Nanobody substitutions against an archaeal Smr domain

The nanobody covered a surface of an archaeal Smr domain-containing protein formed by the lysine- and arginine-rich start of the chain, one face of a helix and the loop after it. Hydrophobic side chains lay among the charges. All structures and binding outcomes here were computed predictions, and none was measured in the laboratory.

Target sequence: MRVKKIKTNCGDFLKLDLHFLSVWQAKEKIRQHLKIAKEFRLSGLYLIHGFNNGNKIKTYIRGGSLENSLRDRGIKSNILPVKGNPGTSGILFLPSNEYCLSEI

Starting nanobody: QVQLVESGGGLVQAGDSLRLSCAASGRSFSDFLMGWFRQAPGKERERVASIFGEDGSTDYADSVKGRFTISRDNAKRTLYLQMNTLKPEDTAVYYCAAFSDGVRAYWGQGTQVTVSS

The predicted pose of the binder on its target:
């Protein structure tokens, strides 16, 4: 997978496509990309996961489990929807600007 | 895999310029997220500049904006850091780093830059 950046009004995000991964693979990829995004001073991750009912990756990302993992690891961040794109979520590192409190 | 070798460091006077080079070996160069980092004695390593291989976009630490320029030459598989108007505060070991998809970052050995007043 090529390394890509997504520019937003909330900053620049490291793109990570999670389609066709198991939940365990997705967790590992998120962990690795979080380290890189922090090291390179990016604003966060841009996670492409899909939105069908029963989507286990979306449930992990949006259902509280990822938030708990990030908090346990001391990573100050918000998990946010991406405007107009229900198959995509953002992890936004804090502090961030006020325009990015509820969505990317 | 990827090996990174930095060069071009040295001892210079404040106000001087230096150009650092990072020679990369391995299959893919143009697809990497690459950057220059530095670590001064007693401090944590910090990002100086980065460049995305896909679209060529760059970013810089505030402390070096306007003075340093990151660039690359895909044919030579080399990353550059042009450092102008050097200050004593720029004294550090400078590291090249590369990240490809899902794999840990590759790091060079570092090259010393020392800026005297």
């Amino acid at each position: 997978m090529r390394v890509k950046k997504i520019k937003t009004n909330c900053g620049d995000f490291l793109k990570l496509d999670l389609h066709f991964l198991s939940v365990w693979q997705a967790k590992e990829k998120i962990r690795q990309h979080l380290k890189i995004a922090k090291e390179f001073r990016l604003s966060g991750l841009y996670l492409i996961h899909g939105f069908n009912n029963g989507n286990k990756i979306k449930t992990y990302i949006r259902g509280g489990s990822l938030e708990n993992s990030l908090r346990d690891r001391g990573i100050k961040s918000n998990i946010l929807p991406v405007k107009g794109n229900p198959g995509t979520s953002g992890i936004l590192f804090l502090p961030s600007n006020e325009y990015c409190l509820s969505e990317i | 895999q990827v090996q990174l070798v930095e060069s071009g460091g040295g001892l210079v006077q404040a106000g001087d310029s230096l150009r650092l080079s990072c020679a990369a070996s391995g299959r893919s160069f143009s697809d990497f997220l690459m950057g220059w980092f530095r670590q001064a004695p007693g401090k944590e390593r910090e990002r100086v500049a980065s460049i995305f291989g896909e679209d060529g976009s760059t970013d810089y630490a505030d402390s070096v904006k306007g003075r340093f320029t990151i660039s690359r030459d895909n044919a030579k598989r080399t990353l550059y850091l042009q450092m102008n108007t050097l200050k004593p505060e720029d004294t550090a070991v400078y590291y090249c780093a590369a990240f490809s998809d899902g794999v840990r970052a590759y790091w060079g050995q570092g090259t010393q830059v020392t800026v005297s007043s």

Numbering runs sequentially along each chain, without an antibody scheme. Target residues are labelled as such, and all others belong to the nanobody.

At the start, CDR1 paired D31 with target R2 and rested L33 on target V3 and F40. In CDR2, F52 lay against target V3, K4, K5, L14 and L42. CDR3 placed F99 on target V3, H33 and I36, while framework F37, R45 and R47 met target E39 to R41. Each variant was made from, and compared with, the best design so far, called the template.

1. F99T with D101T scored above the starting design and became the template. T99 only grazed the patch F99 had covered, and T101 traded contacts with target M1 and K29 for a backbone hydrogen bond to target H33. S100 gained a backbone-to-backbone bond with target V3, while E54 and D55 formed salt bridges to target K4 and K5. Smaller side chains may have let CDR3 settle closer.

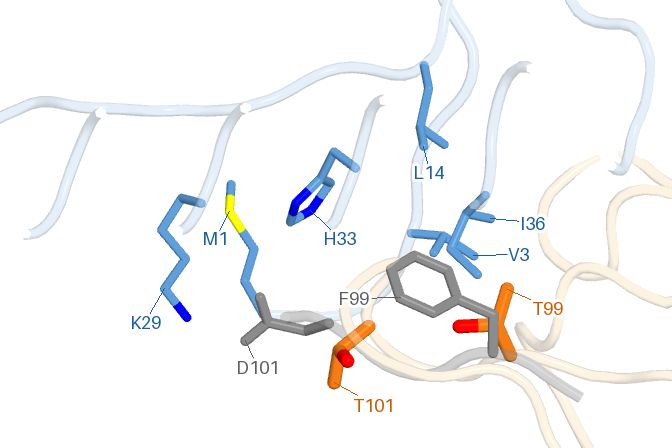
F99T and D101T near target V3, K29, H33 and I36, with old side chains gray, new ones orange and target residues blue. These views use one predicted model apiece and draw its polar contacts as dashes; the description keeps to bonds found in a majority of the models.

2. F52H with T101A scored far below the template. No reliable binding arrangement was predicted, so there were no new contacts to read. F52 had lain on target K5 and L42, and a smaller, more polar ring plausibly suited that site poorly, though T101A may also have contributed.

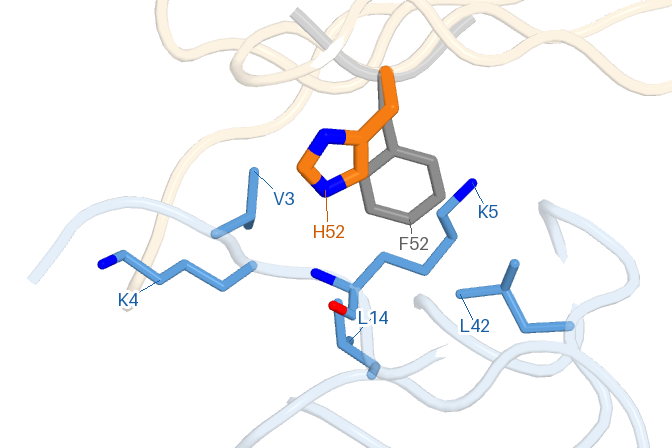
F52H beside target K5, L14 and L42, with the variant superimposed on the template's pose.

3. The calculation favored E54D, T101D and V103T together, and all three were carried forward. D54 still lay against target K4, without the salt bridge, D101 kept the bond to target H33, and T103 stayed on target Q32. G102 added a backbone bond to target H33 and L33 regained target V3, suggesting better-seated loops.

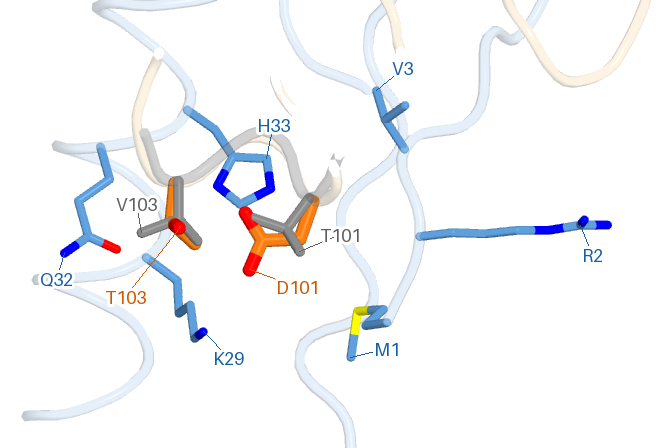
V103T and T101D near target K29, Q32 and H33.

4. S100R with A105P scored below the template. R100 preserved the backbone bond to target V3, and P105 made firmer contact with target I36, but R47 lost its hydrogen bond to the backbone of target F40 and D54 left target K4. Proline's rigidity or the added positive charge could have been responsible.

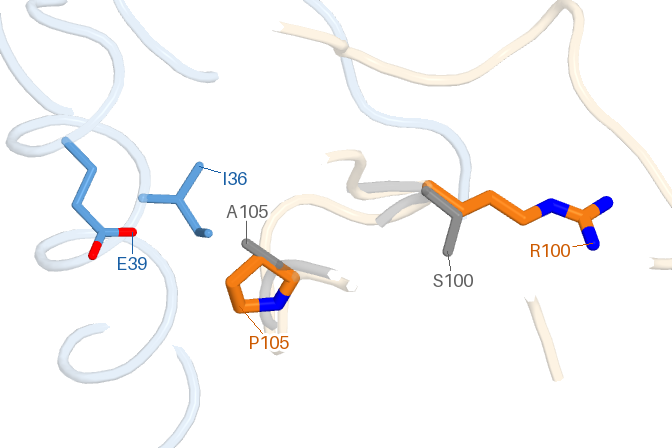
S100R and A105P, shown with target I36 and E39.

5. D59Q with A105L scored about level with the template, which was retained. Q59 only brushed target K5 and D12. Leucine reached across target I36, E39 and F40, where alanine had made little contact, and R45 formed a salt bridge to target E39. The contacts did not explain why this brought no net gain.

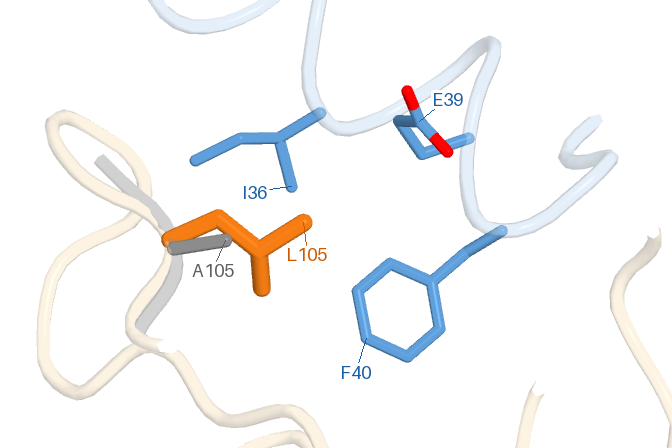
A105L beside target I36, E39 and F40.

6. L33M, S50D and S57H were strongly disfavored as a set. D50 paired with target K5 but sat near the like charge of target D12, and H57 lost serine's hydrogen bond to target K5. M33 shifted from target V3 toward L42, and framework contacts with target E39 and F40 disappeared. The new salt bridge apparently came at the cost of the wider fit.

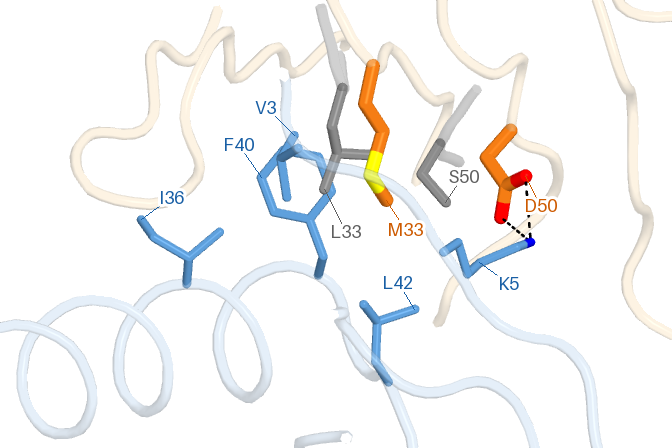
L33M and S50D near target V3, K5, F40 and L42.

7. G35E, F52W and S100I together scored far below the template, and the calculation could not place the nanobody with confidence. G35 had sat just next to target F40, so a glutamate there may have forced bulk and charge into a tight, nonpolar space. No single substitution could be blamed, however.

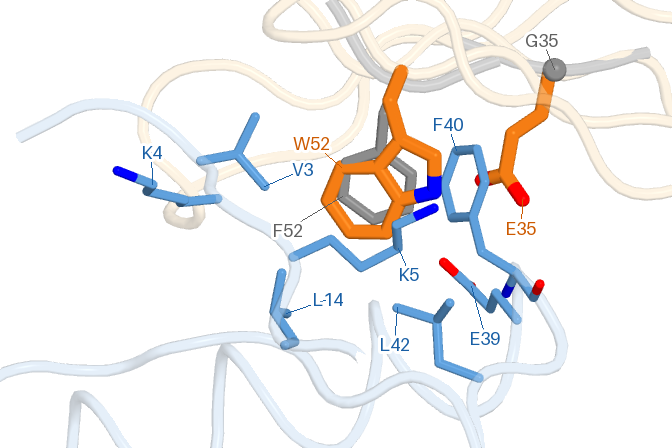
F52W and G35E near target K5, F40 and L42, with the variant overlaid on the template's pose.

8. D31S with D101P was heavily disfavored by the calculation. S31 let go of target R2, and P101 leaned on target V3 instead of bonding to target H33. The backbone bond from S100 also vanished. Proline lacks an amide hydrogen and restricts the backbone, which probably suited this hydrogen-bonded loop poorly.

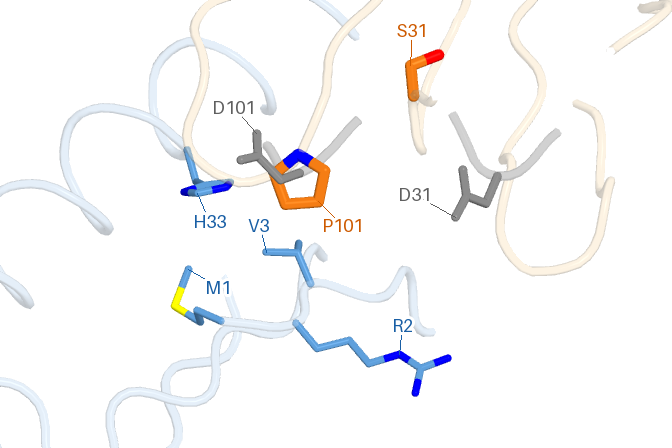
D101P and D31S near target R2, V3 and H33.

9. F52R with D55H fell far below the template and yielded no dependable model of the complex. The pair put a positive charge where F52 had met target K5 and L42, and removed the acid that had paired with target K5. Both changes seemed ill matched to a lysine-rich strand.

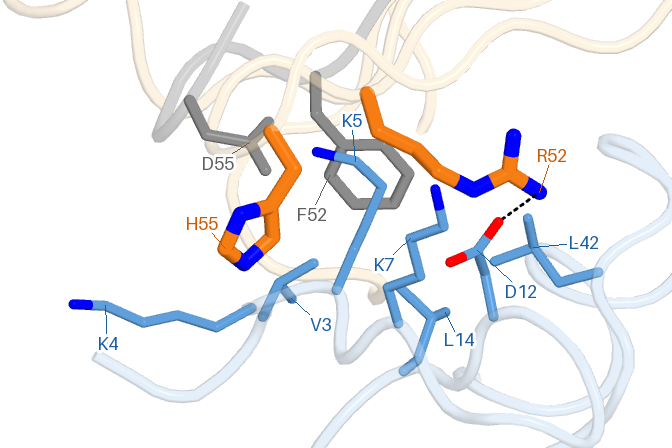
F52R and D55H near target K4, K5 and L42, with the variant set onto the template's pose.

10. F32I with D101N also scored far lower. I32 gained contact with target R2 and V3, but N101 lost the bond to target H33, and L33 and R47 gave up interactions with target V3 and F40, respectively. Asparagine is close to aspartate in shape, so lost charge or a rearranged CDR1 may have mattered, although neutral threonine had made that bond.

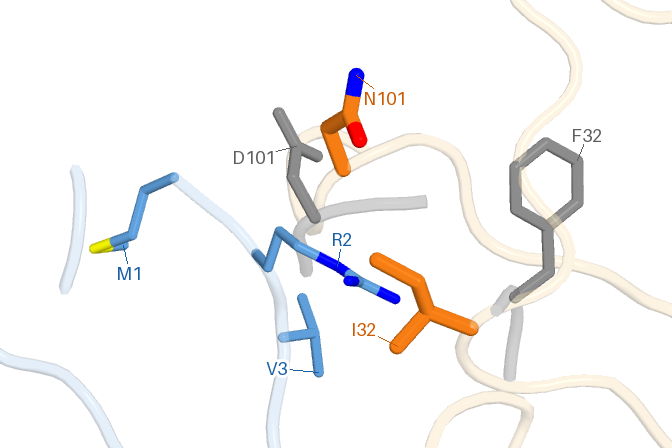
D101N and F32I beside target M1, R2 and V3.

11. The calculation strongly disfavored F52D with S57Y. D52 formed a salt bridge to target K5 but no longer covered target L42, and Y57 lay on target K7 instead of bonding to target K5. F37 and R47 came away from target E39 and F40. Charge pairing seemed a poor replacement for an aromatic ring.

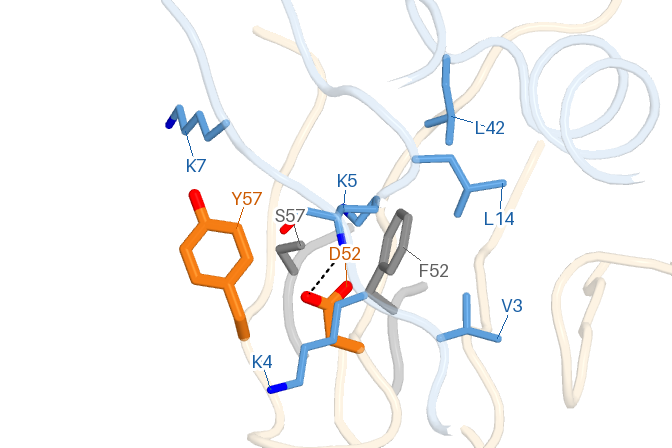
F52D and S57Y near target K5, K7 and L42.

12. L33F with D55E scored far below the template. F33 kept target F40 but exchanged target V3 for K5, while E55, despite its unchanged charge, lost the salt bridge to target K5. The framework again lost contacts with target E39 and F40, as though the larger side chains had displaced the nanobody.

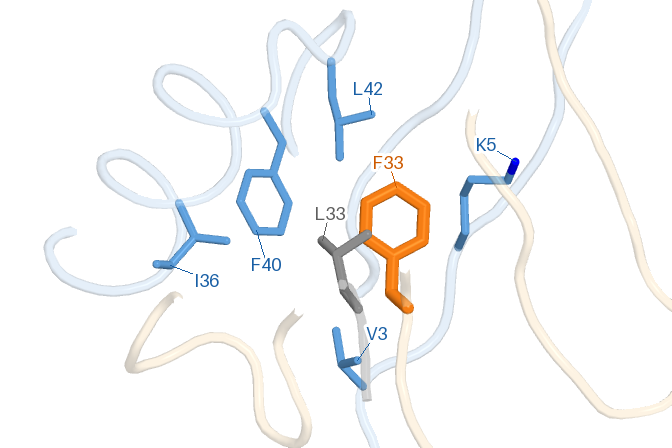
L33F among target V3, K5 and F40.

13. G35I, S50G and S100D were disfavored by a wide margin. I35 pressed on target F40, G50 made no lasting contact, and D100 kept the backbone bond to target V3. Meanwhile R47 exchanged its bond to target F40 for a salt bridge with target D12, close to the like charge of target K5. Filling the space at position 35 may have pushed the framework aside.

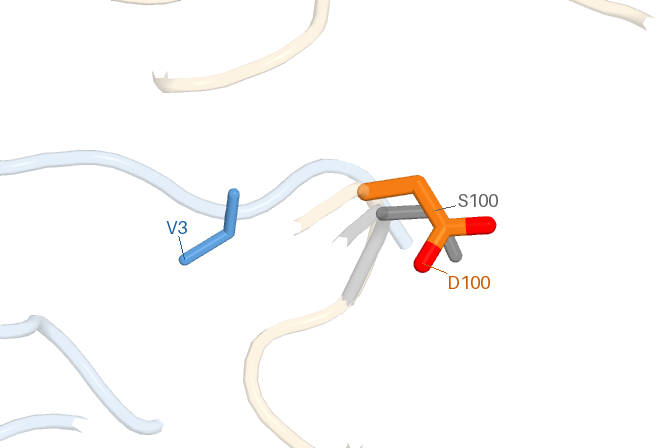
S100D beside target V3.

14. G35M with D54A scored far below the template. M35 contacted target F40, but L33 lost both target V3 and F40, F37 left target E39, and A54 no longer reached target K4. As with isoleucine, a new contact at position 35 appeared to displace established ones.

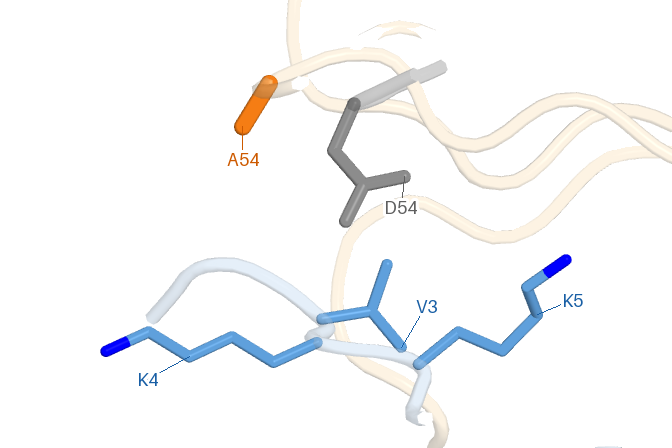
D54A near target V3, K4 and K5.

15. G35K with T99N was strongly disfavored, with no trustworthy placement on the target. Lysine would have added bulk beside target F40, and asparagine a more polar group near target V3 and I36. The repeated pattern suggested that position 35 needed glycine, though it was never changed alone.

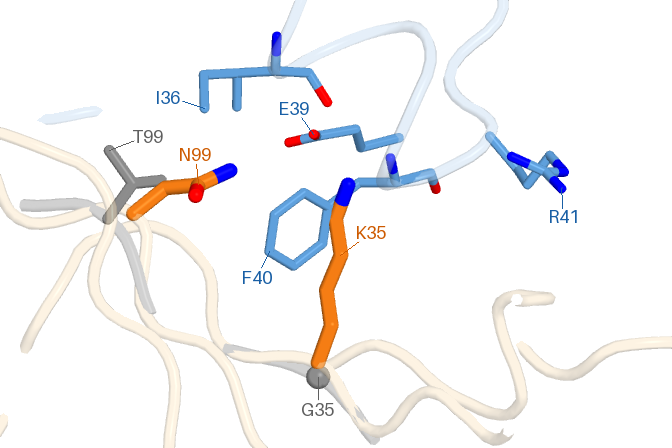
T99N and G35K near target I36 and F40, with the variant superimposed on the template's pose.

16. S100E with D101E scored far lower than the template. E100 lost the backbone bond to target V3, and E101 rested on target M1 instead of bonding to target H33. Extra negative charge near a basic surface apparently did not make up for these lost anchors.

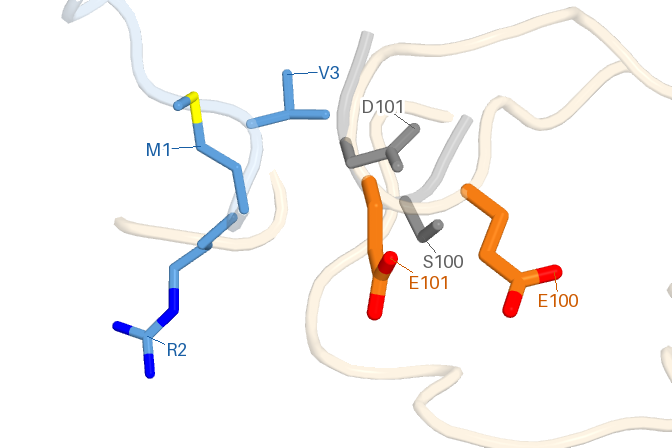
S100E and D101E near target M1, R2 and V3.

17. F52W with A105L scored above the template and replaced it. The larger ring extended from target K5 and L42 onto V3, K4 and L14, while L105 covered target I36, E39 and F40. S50 and T99 also closed onto target F40 and I36, respectively. Tryptophan's broad face plausibly suited both the hydrophobic residues and the lysine stems, so the drop in variant 7 probably arose from its companion substitutions.

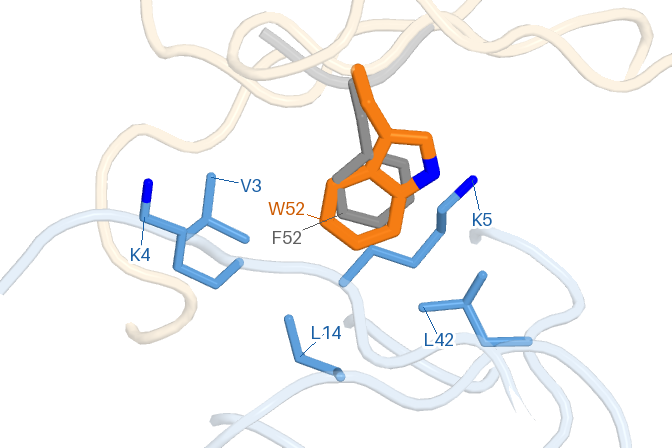
F52W against target V3, K4, K5, L14 and L42.

18. W52F, T103V and L105A together scored far below the new template. F52 retreated to target K5 and L42, and A105 only skimmed the helix. V103 kept target Q32 but lost target K29, and the bond from G102 to target H33 disappeared. Reduced packing and the missing threonine hydroxyl may both have counted.

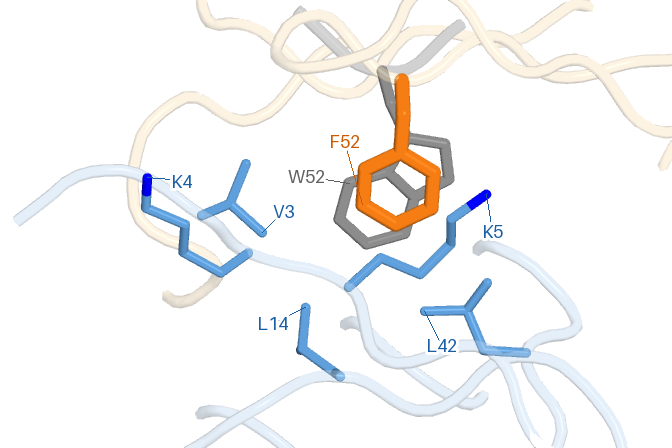
W52F beside target V3, K4, K5, L14 and L42.

19. D54M with S100T was disfavored by the calculation. M54 lay more firmly on target K4, but T100 lost the backbone bond to target V3, D31 left target R2, and W52 came off target V3. A branched side chain at position 100 may have disturbed the backbone pairing.

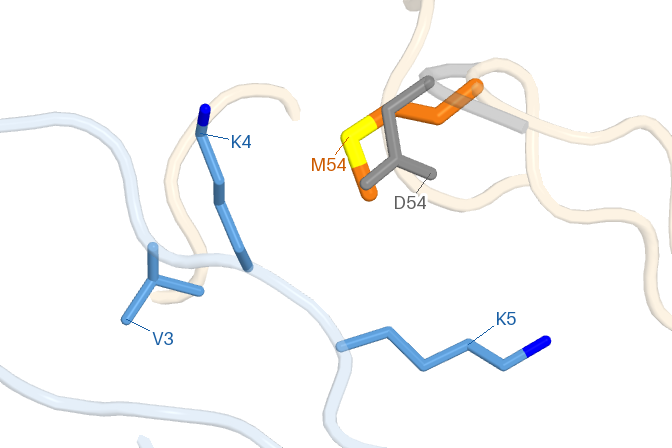
D54M near target V3, K4 and K5.

Variant 17 was the best overall. It carried F52W, E54D, F99T, V103T and A105L, and scored far above the starting nanobody, with a confidently predicted interface.

Final nanobody: QVQLVESGGGLVQAGDSLRLSCAASGRSFSDFLMGWFRQAPGKERERVASIWGDDGSTDYADSVKGRFTISRDNAKRTLYLQMNTLKPEDTAVYYCAATSDGTRLYWGQGTQVTVSS

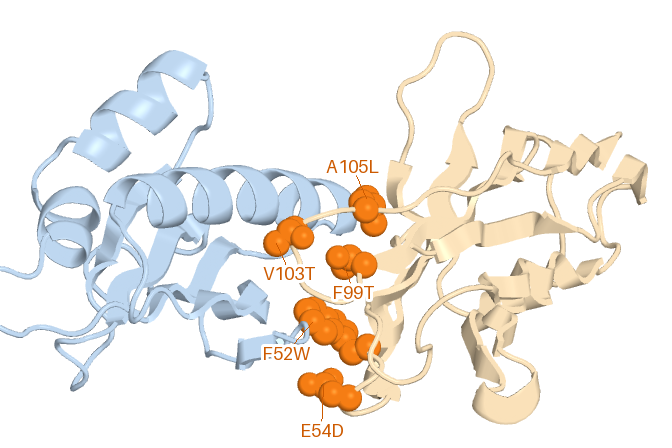
The final complex, with the target pale blue, the nanobody pale orange and side chains differing from the start as orange spheres.

The predictions favored a large aromatic at position 52, spanning target V3, K4, K5, L14 and L42. Around target F40 they favored L33, small residues at 35 and 50, and framework F37, R45 and R47 seated on target E39 to R41. Leucine at 105 covered the neighboring helix, though the result improved only when W52 accompanied it. CDR3 did best with compact, mostly polar residues: T99 on target I36, S100 backbone-paired with target V3, D101 and G102 bonded to target H33, and T103 against target K29 and Q32. At the rim, D31 met target R2, and D55 and S57 met target K5.

Because substitutions always came in groups, the warnings are inferences. The predictions argued against bulk at 35, polar or charged replacements at 52, longer or rigid residues at 100 and 101, and new salt bridges gained at the expense of the packing around target F40.